Reading an antibody interface on a response regulator, one substitution at a time

The starting design is an antibody Fv that sits across helices and a neighboring loop of a response regulator receiver protein from Sphingomonadales.

Target: MLFGPRPSCIKRLLVIEDDPLTAFDNEHTLKHAGYDVVATVDSGEAAVRFIAAEQIDALVLDLGLAGDMTGRDVARLARDRGIAVLLVTGRCPEDASDIAMACLDKPHSPSALVAALKALETMICKNRAPRKVAGLTTWWRPAAA

Starting design: VH: QVQLQESGPGLVKPSETLSLTCTVSGFPVLDHSSHWVRQAPGKGLEWLGVIWLEGVTFYNTPFTSRLTISVDTSKNQFSLKLSSVTAADTAVYYCARRKDSGLDHWGQGTLVTVSS VL: EIVLTQSPDFQSVTPKEKVTITCRASQSVDDKLHWYQQKPDQSPKLLIKHASTLQSGIPSRFSGSGSGTDFTLTINSLEAEDAATYYCQQGFDMPYTFGQGTKLEIK

Predicted starting complex, target first:
């Protein structure tokens, strides 16, 4: 395989959500949209295991995780490893650009979730400002030339 | 019984590497994140860094170029190496376990003095 | 980095009195604020986790309250053995940070 531009740089996802109904809905939506959901996990500790063992392009991460490892901890570790972070949480912080590229407010439609990932692709893969999506906050900065 | 115990040399020469080991008993070391915290004489607590699993680490900003935290699951231990030490690195060093977001178990601490 | 500022830095108190120590975070840490007691020549000991949850084995005279940015540790009837330095610590976002400490002495 030759190294060159990927048609899409976000394919392999890790979904982190401790509400079982939301987790099921998100996984179903993302698989239907053509993403490879490597795993859906309900804790930060499980997320870190997958981050360590698998190639992951992006997280779909509920910031409000229960347990020892917080959603911000997971996001920070992922960003240090070059993994893109989409937060999906009940109330997005005004600025979380230190740990994530975007945040989608709950509740959201299935189409909004897919559009949020497309916004990440636009920012990362195309180095362009994403289109506005209802309920989505983005912290886009152009990559250095 | 959950226990953590630091071990390593108490005296390190300037510019050399400080090396400590924390021996963990009462639970598998990988079941929780493993932390290092230090306290200079008469000063407050300073969080140094953490390791999850075998290589998932985060270091406090002043230490990113000098600190290495590692784990040895076969010995149920995790370790700290701090390179290029100076007198400012003289402190009591603690290992700790995190549970429910807090550091619920600490070692007794070991004083490391950096001196010629 | 989240800065935690404790108040007061030092307090000399009479046994049996109520002691209040505050911790202010530079940004919200939700309830991920923990309190530790460190007696002279000892390691820190977790007292309160998640702002208000008393750790097992800790006397009920200790309590914690607050959320977001403003937190309080209370000792309702101070005992002589409570002479120590008290630290708040946030476990919300790495790097985790401690307050500068509050030293309590007994009159």
């Amino acid at each position: 395989m030759l190294f060159g531009p990927r048609p899409s740089c976000i394919k392999r996802l890790l979904v982190i959500e401790d509400d079982p109904l939301t987790a099921f809905d998100n996984e179903h939506t993302l698989k239907h949209a053509g993403y490879d959901v490597v795993a859906t996990v309900d804790s930060g500790e499980a997320a870190v295991r997958f981050i360590a063992a698998e190639q992951i392009d992006a997280l779909v991460l509920d910031l409000g995780l229960a347990g020892d490892m917080t959603g911000r901890d997971v996001a920070r570790l992922a960003r240090d490893r070059g993994i893109a972070v989409l937060l999906v949480t009940g109330r997005c912080p005004e600025d979380a650009s230190d740990i994530a590229m975007a945040c989608l407010d709950k509740p959201h439609s299935p189409s909004a979730l897919v559009a949020a990932l497309k916004a990440l692709e636009t920012m990362i893969c195309k180095n362009r400002a994403p289109r506005k999506v209802a309920g989505l906050t983005t912290w886009w900065r152009p990559a250095a030339a | 019984q959950v226990q953590l115990q630091e071990s390593g040399p108490g005296l390190v020469k300037p510019s050399e590497t400080l090396s400590l080991t924390c021996t963990v008993s009462g639970f598998p070391v990988l079941d929780h994140s493993s932390h290092w915290v230090r306290q200079a004489p008469g000063k407050g607590l300073e969080w140094l860094g953490v390791i999850w699993l075998e290589g998932v680490t985060f270091y406090n900003t002043p230490f990113t170029s000098r600190l290495t935290i590692s784990v040895d699951t076969s010995k149920n231990q995790f370790s700290l190496k701090l390179s290029s030490v100076t007198a400012a690195d003289t402190a009591v060093y603690y290992c700790a376990r995190r549970k429910d977001s807090g550091l619920d178990h600490w070692g007794q601490g070991t004083l490391v003095t950096v001196s010629s | 980095e989240i800065v935690l500022t404790q108040s007061p830095d030092f307090q000399s108190v009479t046994p049996k009195e109520k002691v209040t120590i505050t911790c202010r975070a530079s940004q919200s840490v939700d309830d991920k604020l923990h309190w530790y007691q460190q007696k002279p020549d000892q390691s820190p000991k977790l007292l309160i986790k998640h702002a208000s949850t008393l750790q097992s084995g800790i006397p009920s005279r200790f309590s914690g309250s607050g959320s977001g940015t403003d937190f309080t540790l209370t000792i309702n009837s101070l005992e002589a053995e409570d002479a120590a330095t008290y630290y708040c610590q946030q476990g919300f976002d790495m790097p985790y940070t401690f307050g500068q400490g509050t030293k309590l002495e007994i009159k």

Residues are numbered sequentially along each chain, not by an antibody scheme. In CDR-H2, heavy Trp52, Val56 and Phe58 cover a largely hydrophobic target patch around Val48, Met69 and Leu77. CDR-H3 meets target Asp68 and Asp73, while CDR-L3 lies along the target helix carrying Arg72, Asp73 and Arg76.

All structures and binding effects here are computed, and none is a laboratory measurement. Each trial makes one substitution in the best design so far, called the incumbent, and is judged against it.

Q: Light Tyr96 in CDR-L3 hydrogen-bonds to target Asp73. What happens to binding when the antibody carries light Y96V?

A: Binding is predicted to deteriorate sharply. The variant has no reliable pose to inspect, but valine is short and lacks a hydroxyl, so losing that hydrogen bond is a plausible cause.

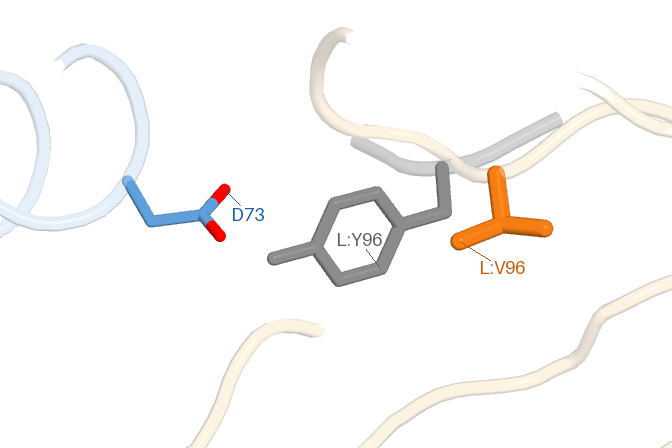
Light Y96V beside target Asp73, with the old side chain in gray, the new one in orange and the target in blue. In every panel, a dashed line is a polar contact in that particular model; some don't hold up in repeat predictions, and the text doesn't count them.

Q: Heavy Ser101 in CDR-H3 only grazes target Asp68. How does heavy S101P compare with the incumbent?

A: It is expected to underperform by a wide margin, and its placement on the target is uncertain. Proline restricts the backbone and removes its NH group, either of which could upset this loop.

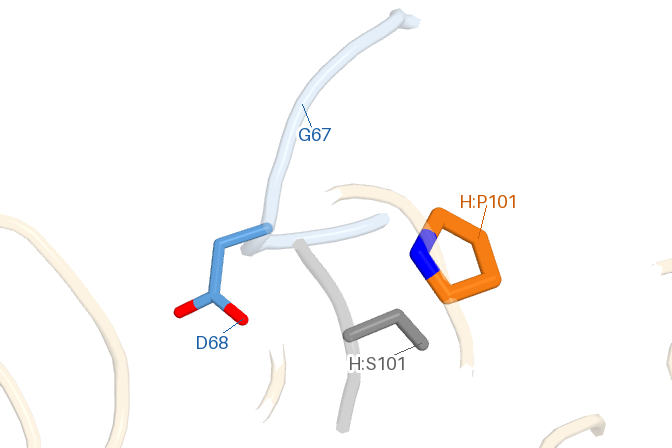
Heavy S101P with target Gly67 and Asp68.

Q: Light Y96G removes the side chain that hydrogen-bonds to target Asp73. Does this variant hold the target more tightly?

A: Seemingly not; its predicted grip loosens. No dependable binding geometry emerges. Glycine offers the aspartate no side-chain partner and may also make CDR-L3 more flexible.

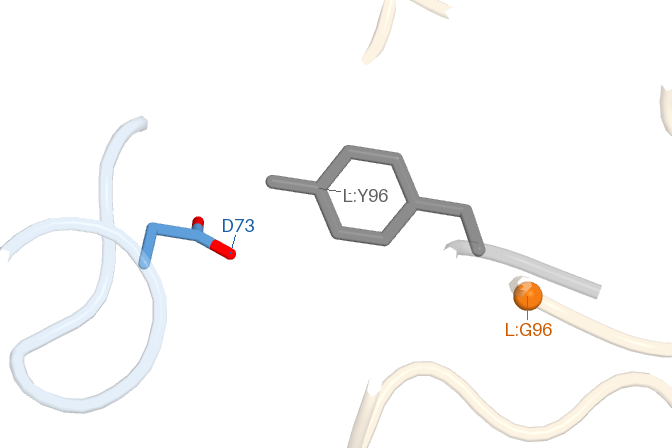
Light Y96G with target Asp73.

Q: Light Y96Q puts an amide in place of the tyrosine ring that bonds to target Asp73. What happens to binding?

A: Computed binding falls steeply, again without a trustworthy pose. Glutamine can donate hydrogen bonds, so polarity alone seems insufficient. The reach and rigidity of tyrosine probably matter too.

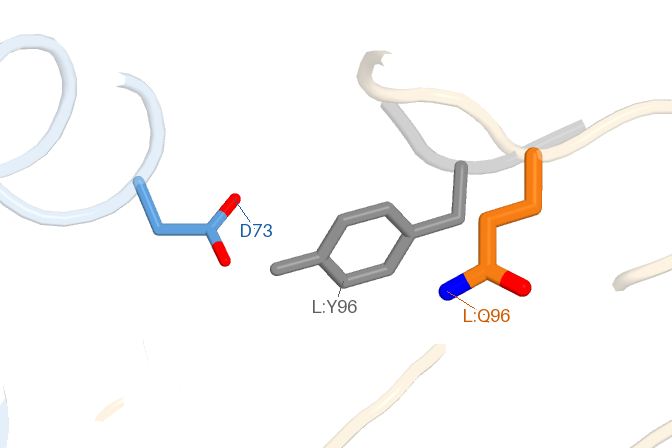
Light Y96Q with target Asp73.

Q: Heavy Asp100 in CDR-H3 hydrogen-bonds through its backbone to target Asp68, with the two negative charges close together. How does heavy D100L measure up?

A: It is predicted to do far worse than the incumbent and cannot be placed with confidence. The contacts do not explain this, since leucine removes the repulsion and could keep a backbone bond. Perhaps the aspartate supports the loop's shape.

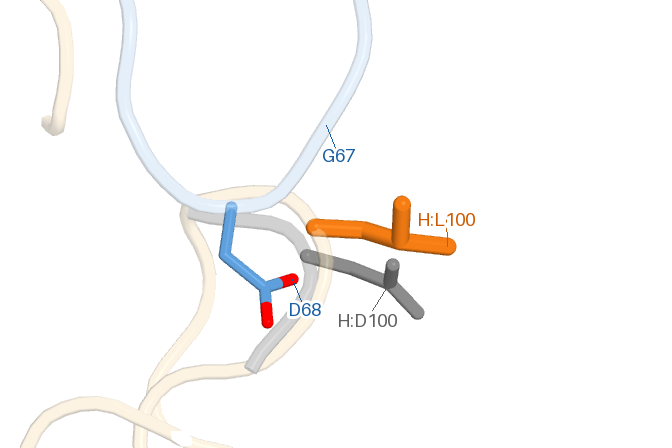
Heavy D100L with target Gly67 and Asp68.

Q: Light Phe92 in CDR-L3 rests against target Arg72. Does the light F92D variant hold on more tightly?

A: Seemingly yes: predicted binding improves, and this variant becomes the incumbent. Light Asp92 forms a salt bridge with target Arg72 and a backbone hydrogen bond to target Thr70. Elsewhere, heavy Glu54 gains contact with target Ala52, while light Asp93 comes near the like charge of target Asp73. A small polar residue appears to suit this spot better than an aromatic ring, though this trial cannot say which new contact matters.

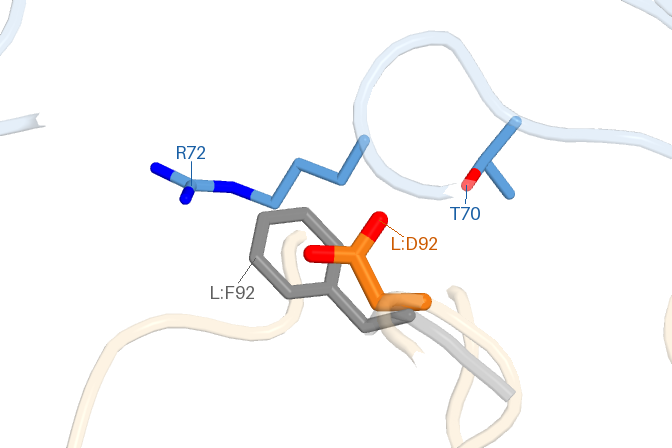
Light F92D with target Thr70 and Arg72.

Q: In the new incumbent, heavy Ser101 makes a backbone hydrogen bond to target Asp68. What happens to binding with heavy S101T?

A: Binding is predicted to improve, and the substitution is carried forward alongside light F92D. Threonine keeps the backbone bond and also presses against target Asp68, as heavy Arg98 now does, although light Lys32 loses contact with target Thr70. The extra methyl group may fill a little space and steady the loop while preserving the backbone NH that proline lacks.

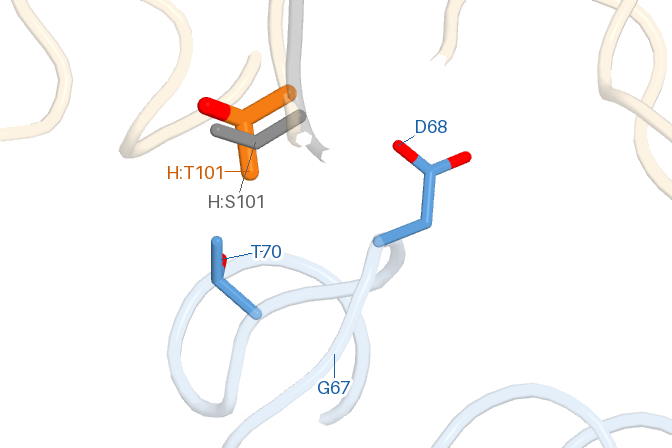
Heavy S101T with target Gly67, Asp68 and Thr70.

Q: Heavy Lys99 in CDR-H3 has only glancing contact with target Asp68. How does heavy K99I compare with the incumbent?

A: It is expected to roughly match it and is not kept. Isoleucine likewise just brushes target Asp68, and heavy Leu53 loses contact with target Val48. The lysine's charge apparently contributes little, despite the acid nearby.

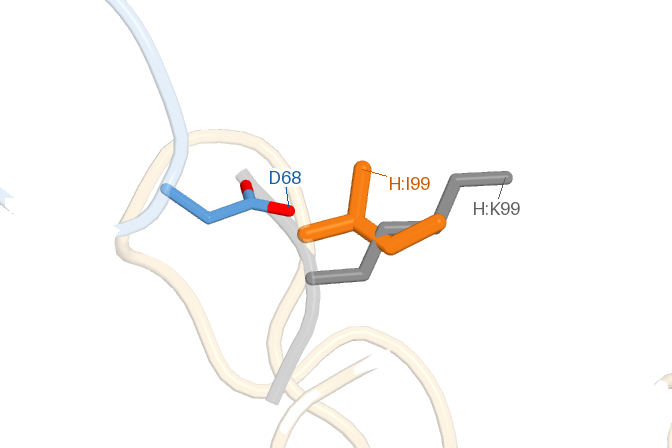
Heavy K99I with target Asp68.

Q: Heavy Arg98 in CDR-H3 forms salt bridges with target Asp68 and Asp73. It also leans on the former and hydrogen-bonds to its backbone. Does the heavy R98S variant grip more tightly?

A: Seemingly not; its modelled hold weakens. Serine manages a hydrogen bond to target Asp68, but the salt bridges vanish. Contacts also shift in CDR-H2, where heavy Val56 leaves target Val48 and heavy Phe58 leaves target Leu77. Spanning these aspartates probably takes a long, positively charged side chain.

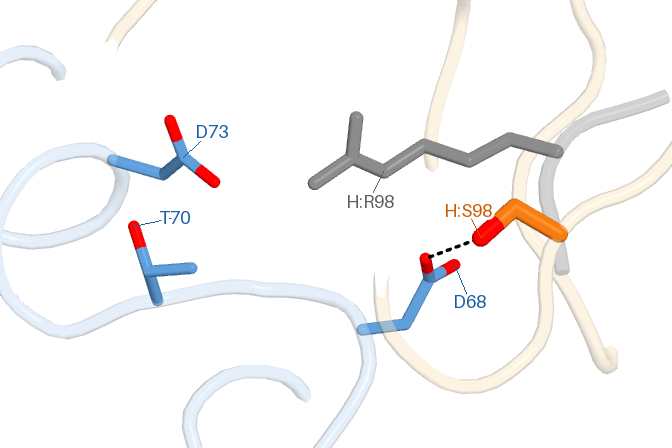
Heavy R98S with target Asp68, Thr70 and Asp73.

Q: Heavy Leu53 in CDR-H2 lies against target Glu45, Val48 and Arg49. What does heavy L53D do to binding?

A: Predicted binding stays about level, so the incumbent remains. Aspartate gives up the packing and makes a salt bridge with target Arg49. One interaction may offset the other, or the position may simply contribute little.

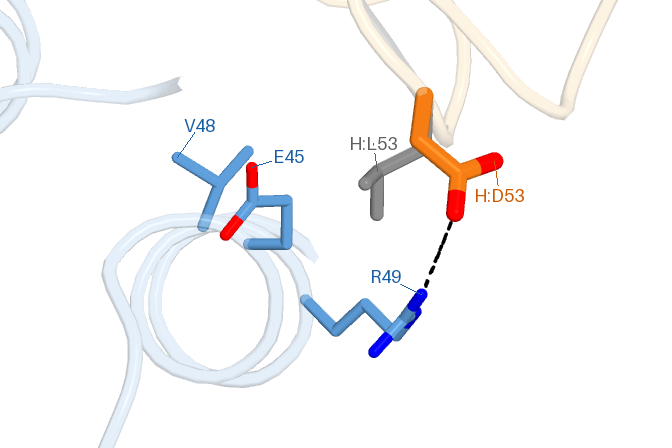
Heavy L53D with target Glu45, Val48 and Arg49.

Q: Heavy Thr101 nestles against target Asp68 and makes a backbone hydrogen bond to it. How does heavy T101Y fare against the incumbent?

A: It is predicted to underperform. Tyrosine keeps that bond, spreads over the target loop from Gly67 to Thr70 and hydrogen-bonds to the backbone of target Gly67. However, heavy Arg98 loses its packing and salt bridge with target Asp68, and the negative charge of heavy Asp100 comes close to that same residue. The large ring seems to gain its contacts at the expense of more valuable ones.

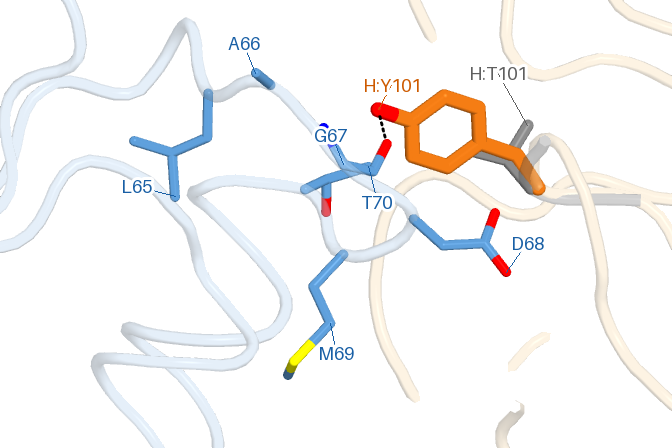
Heavy T101Y with the target stretch from Leu65 to Thr70.

Q: Light Asp92 has a salt bridge with target Arg72 and a backbone hydrogen bond to target Thr70. Does light D92T tighten the hold?

A: Seemingly not; the computed grip stays similar, and aspartate is retained. Threonine keeps the backbone bond but loses the salt bridge. This suggests that the gain from light F92D owes less to charge than to replacing the ring with a small polar residue that lets the backbone reach target Thr70.

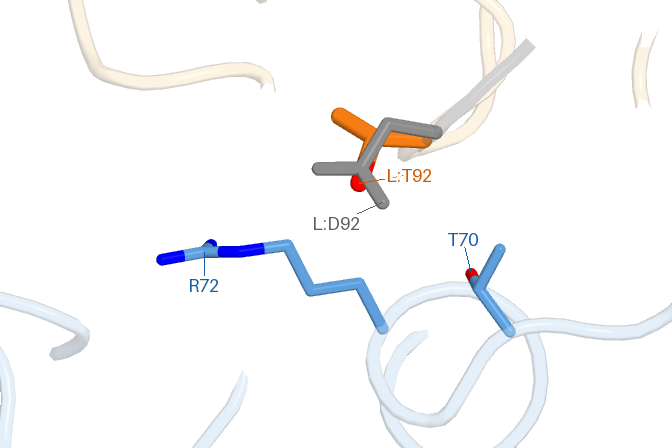
Light D92T with target Thr70 and Arg72.

Q: In the current incumbent, light Tyr96 both hydrogen-bonds to target Asp73 and rests against it. What happens to binding with light Y96V in this background?

A: Binding is predicted to deteriorate severely. Valine makes no lasting contact with the target. Light Asp93 gains a salt bridge with target Arg72, but heavy Val56 and Phe58 lose their contacts with target Val48 and Leu77, respectively. The tyrosine probably helps seat the whole Fv, and the substitutions carried forward do not cover for its absence.

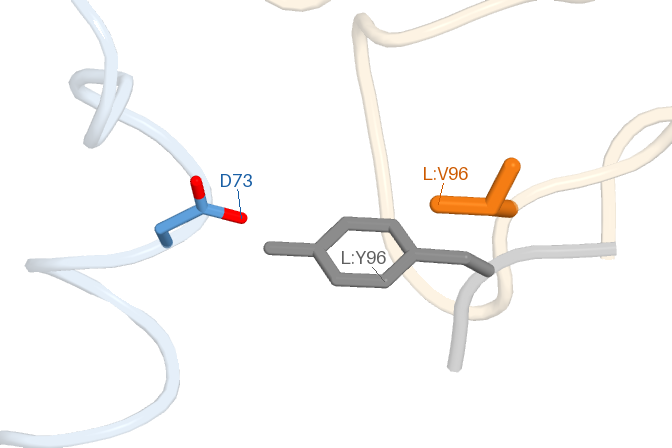
Light Y96V with target Asp73.

Q: Light Met94 in CDR-L3 tucks against target Asp73 and Leu77 and makes a backbone hydrogen bond to target Arg76. How does light M94W compare with the incumbent?

A: It is expected to fall far short, and no convincing bound arrangement appears. Flexible methionine can follow the surface of the helix, whereas tryptophan's broad, rigid rings may not fit.

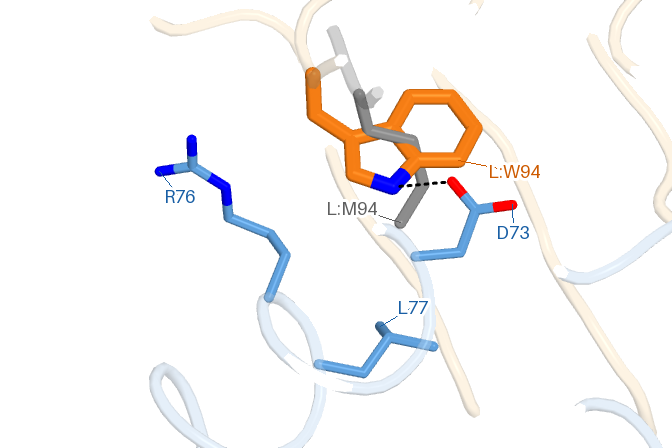
Light M94W with target Asp73, Arg76 and Leu77.

Q: Heavy Ser33 in CDR-H1 scarcely reaches target Asp68. Does the heavy S33L variant hold the target more firmly?

A: Seemingly not; its predicted grip loosens greatly. Leucine reaches target Met69, and CDR-H2 contacts rearrange. Heavy Trp52 and Gly55 pick up target Val48 and Arg81, respectively, while heavy Leu53 loses target Glu45 and Val48 and heavy Glu54 loses target Arg49. The added bulk may push the neighboring loop into a poorer fit.

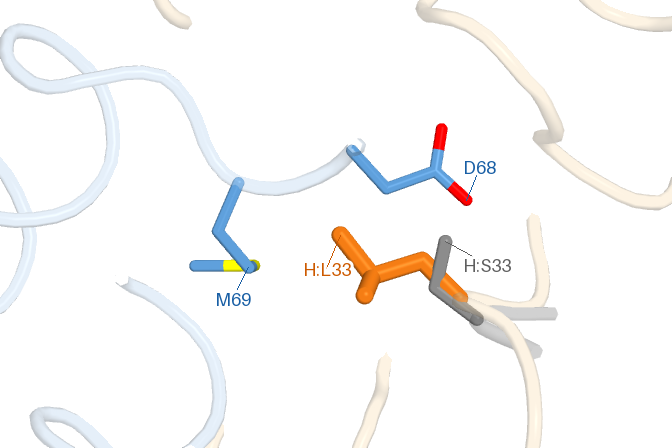
Heavy S33L with target Asp68 and Met69.

Q: Heavy Glu54 in CDR-H2 touches target Arg49 and Ala52. What happens to binding when heavy E54R reverses its charge?

A: Modelled binding is about unchanged, and the incumbent stands. Arginine still touches target Ala52 but sits near the like charge of target Arg49, while heavy Arg98 loses its packing and salt bridge with target Asp68. The contacts do not explain why this costs so little. They also caution against blaming the heavy T101Y result on those same losses alone.

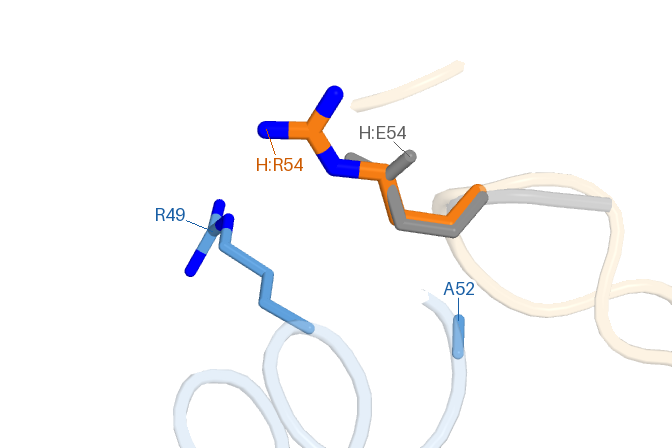
Heavy E54R with target Arg49 and Ala52.

The best design of the series carries light F92D + heavy S101T. It is predicted to bind far better than the starting design, and its interface is modelled with confidence.

Final design: VH: QVQLQESGPGLVKPSETLSLTCTVSGFPVLDHSSHWVRQAPGKGLEWLGVIWLEGVTFYNTPFTSRLTISVDTSKNQFSLKLSSVTAADTAVYYCARRKDTGLDHWGQGTLVTVSS VL: EIVLTQSPDFQSVTPKEKVTITCRASQSVDDKLHWYQQKPDQSPKLLIKHASTLQSGIPSRFSGSGSGTDFTLTINSLEAEDAATYYCQQGDDMPYTFGQGTKLEIK

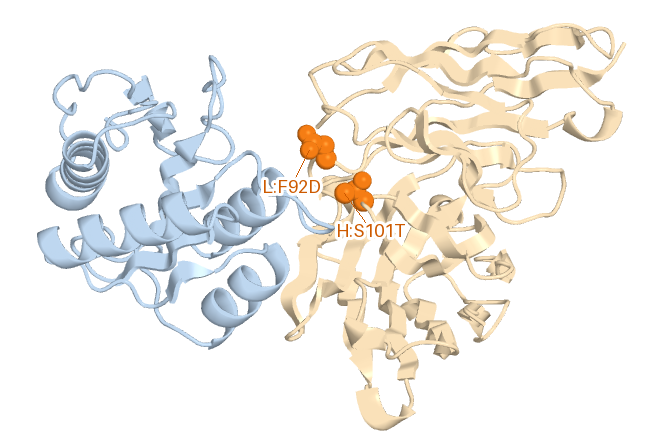
The final complex, with the target in pale blue, the antibody in pale orange and the side chains of light F92D + heavy S101T as orange spheres.

The predictions favor a binder built around target Asp68 and Asp73. That means a long, positive side chain at heavy position 98 to span both, and tyrosine at light position 96 to reach the latter. Small polar residues do best nearby: threonine at heavy 101, and aspartate or threonine at light 92, each making a backbone hydrogen bond to the target loop. Flexible light Met94 suits the helix around target Leu77. Heavy Trp52, Val56 and Phe58 cover the hydrophobic patch, though no trial tests them.

The predictions disfavor trading light Tyr96 for valine, glycine or glutamine, shortening heavy Arg98 to serine, and placing leucine at heavy 100 or proline at heavy 101. They also argue against bulky side chains at heavy 33, heavy 101 and light 94, even where the bulk adds contacts. There is more freedom at heavy 53, 54 and 99, where the tested changes in charge leave predicted binding about level.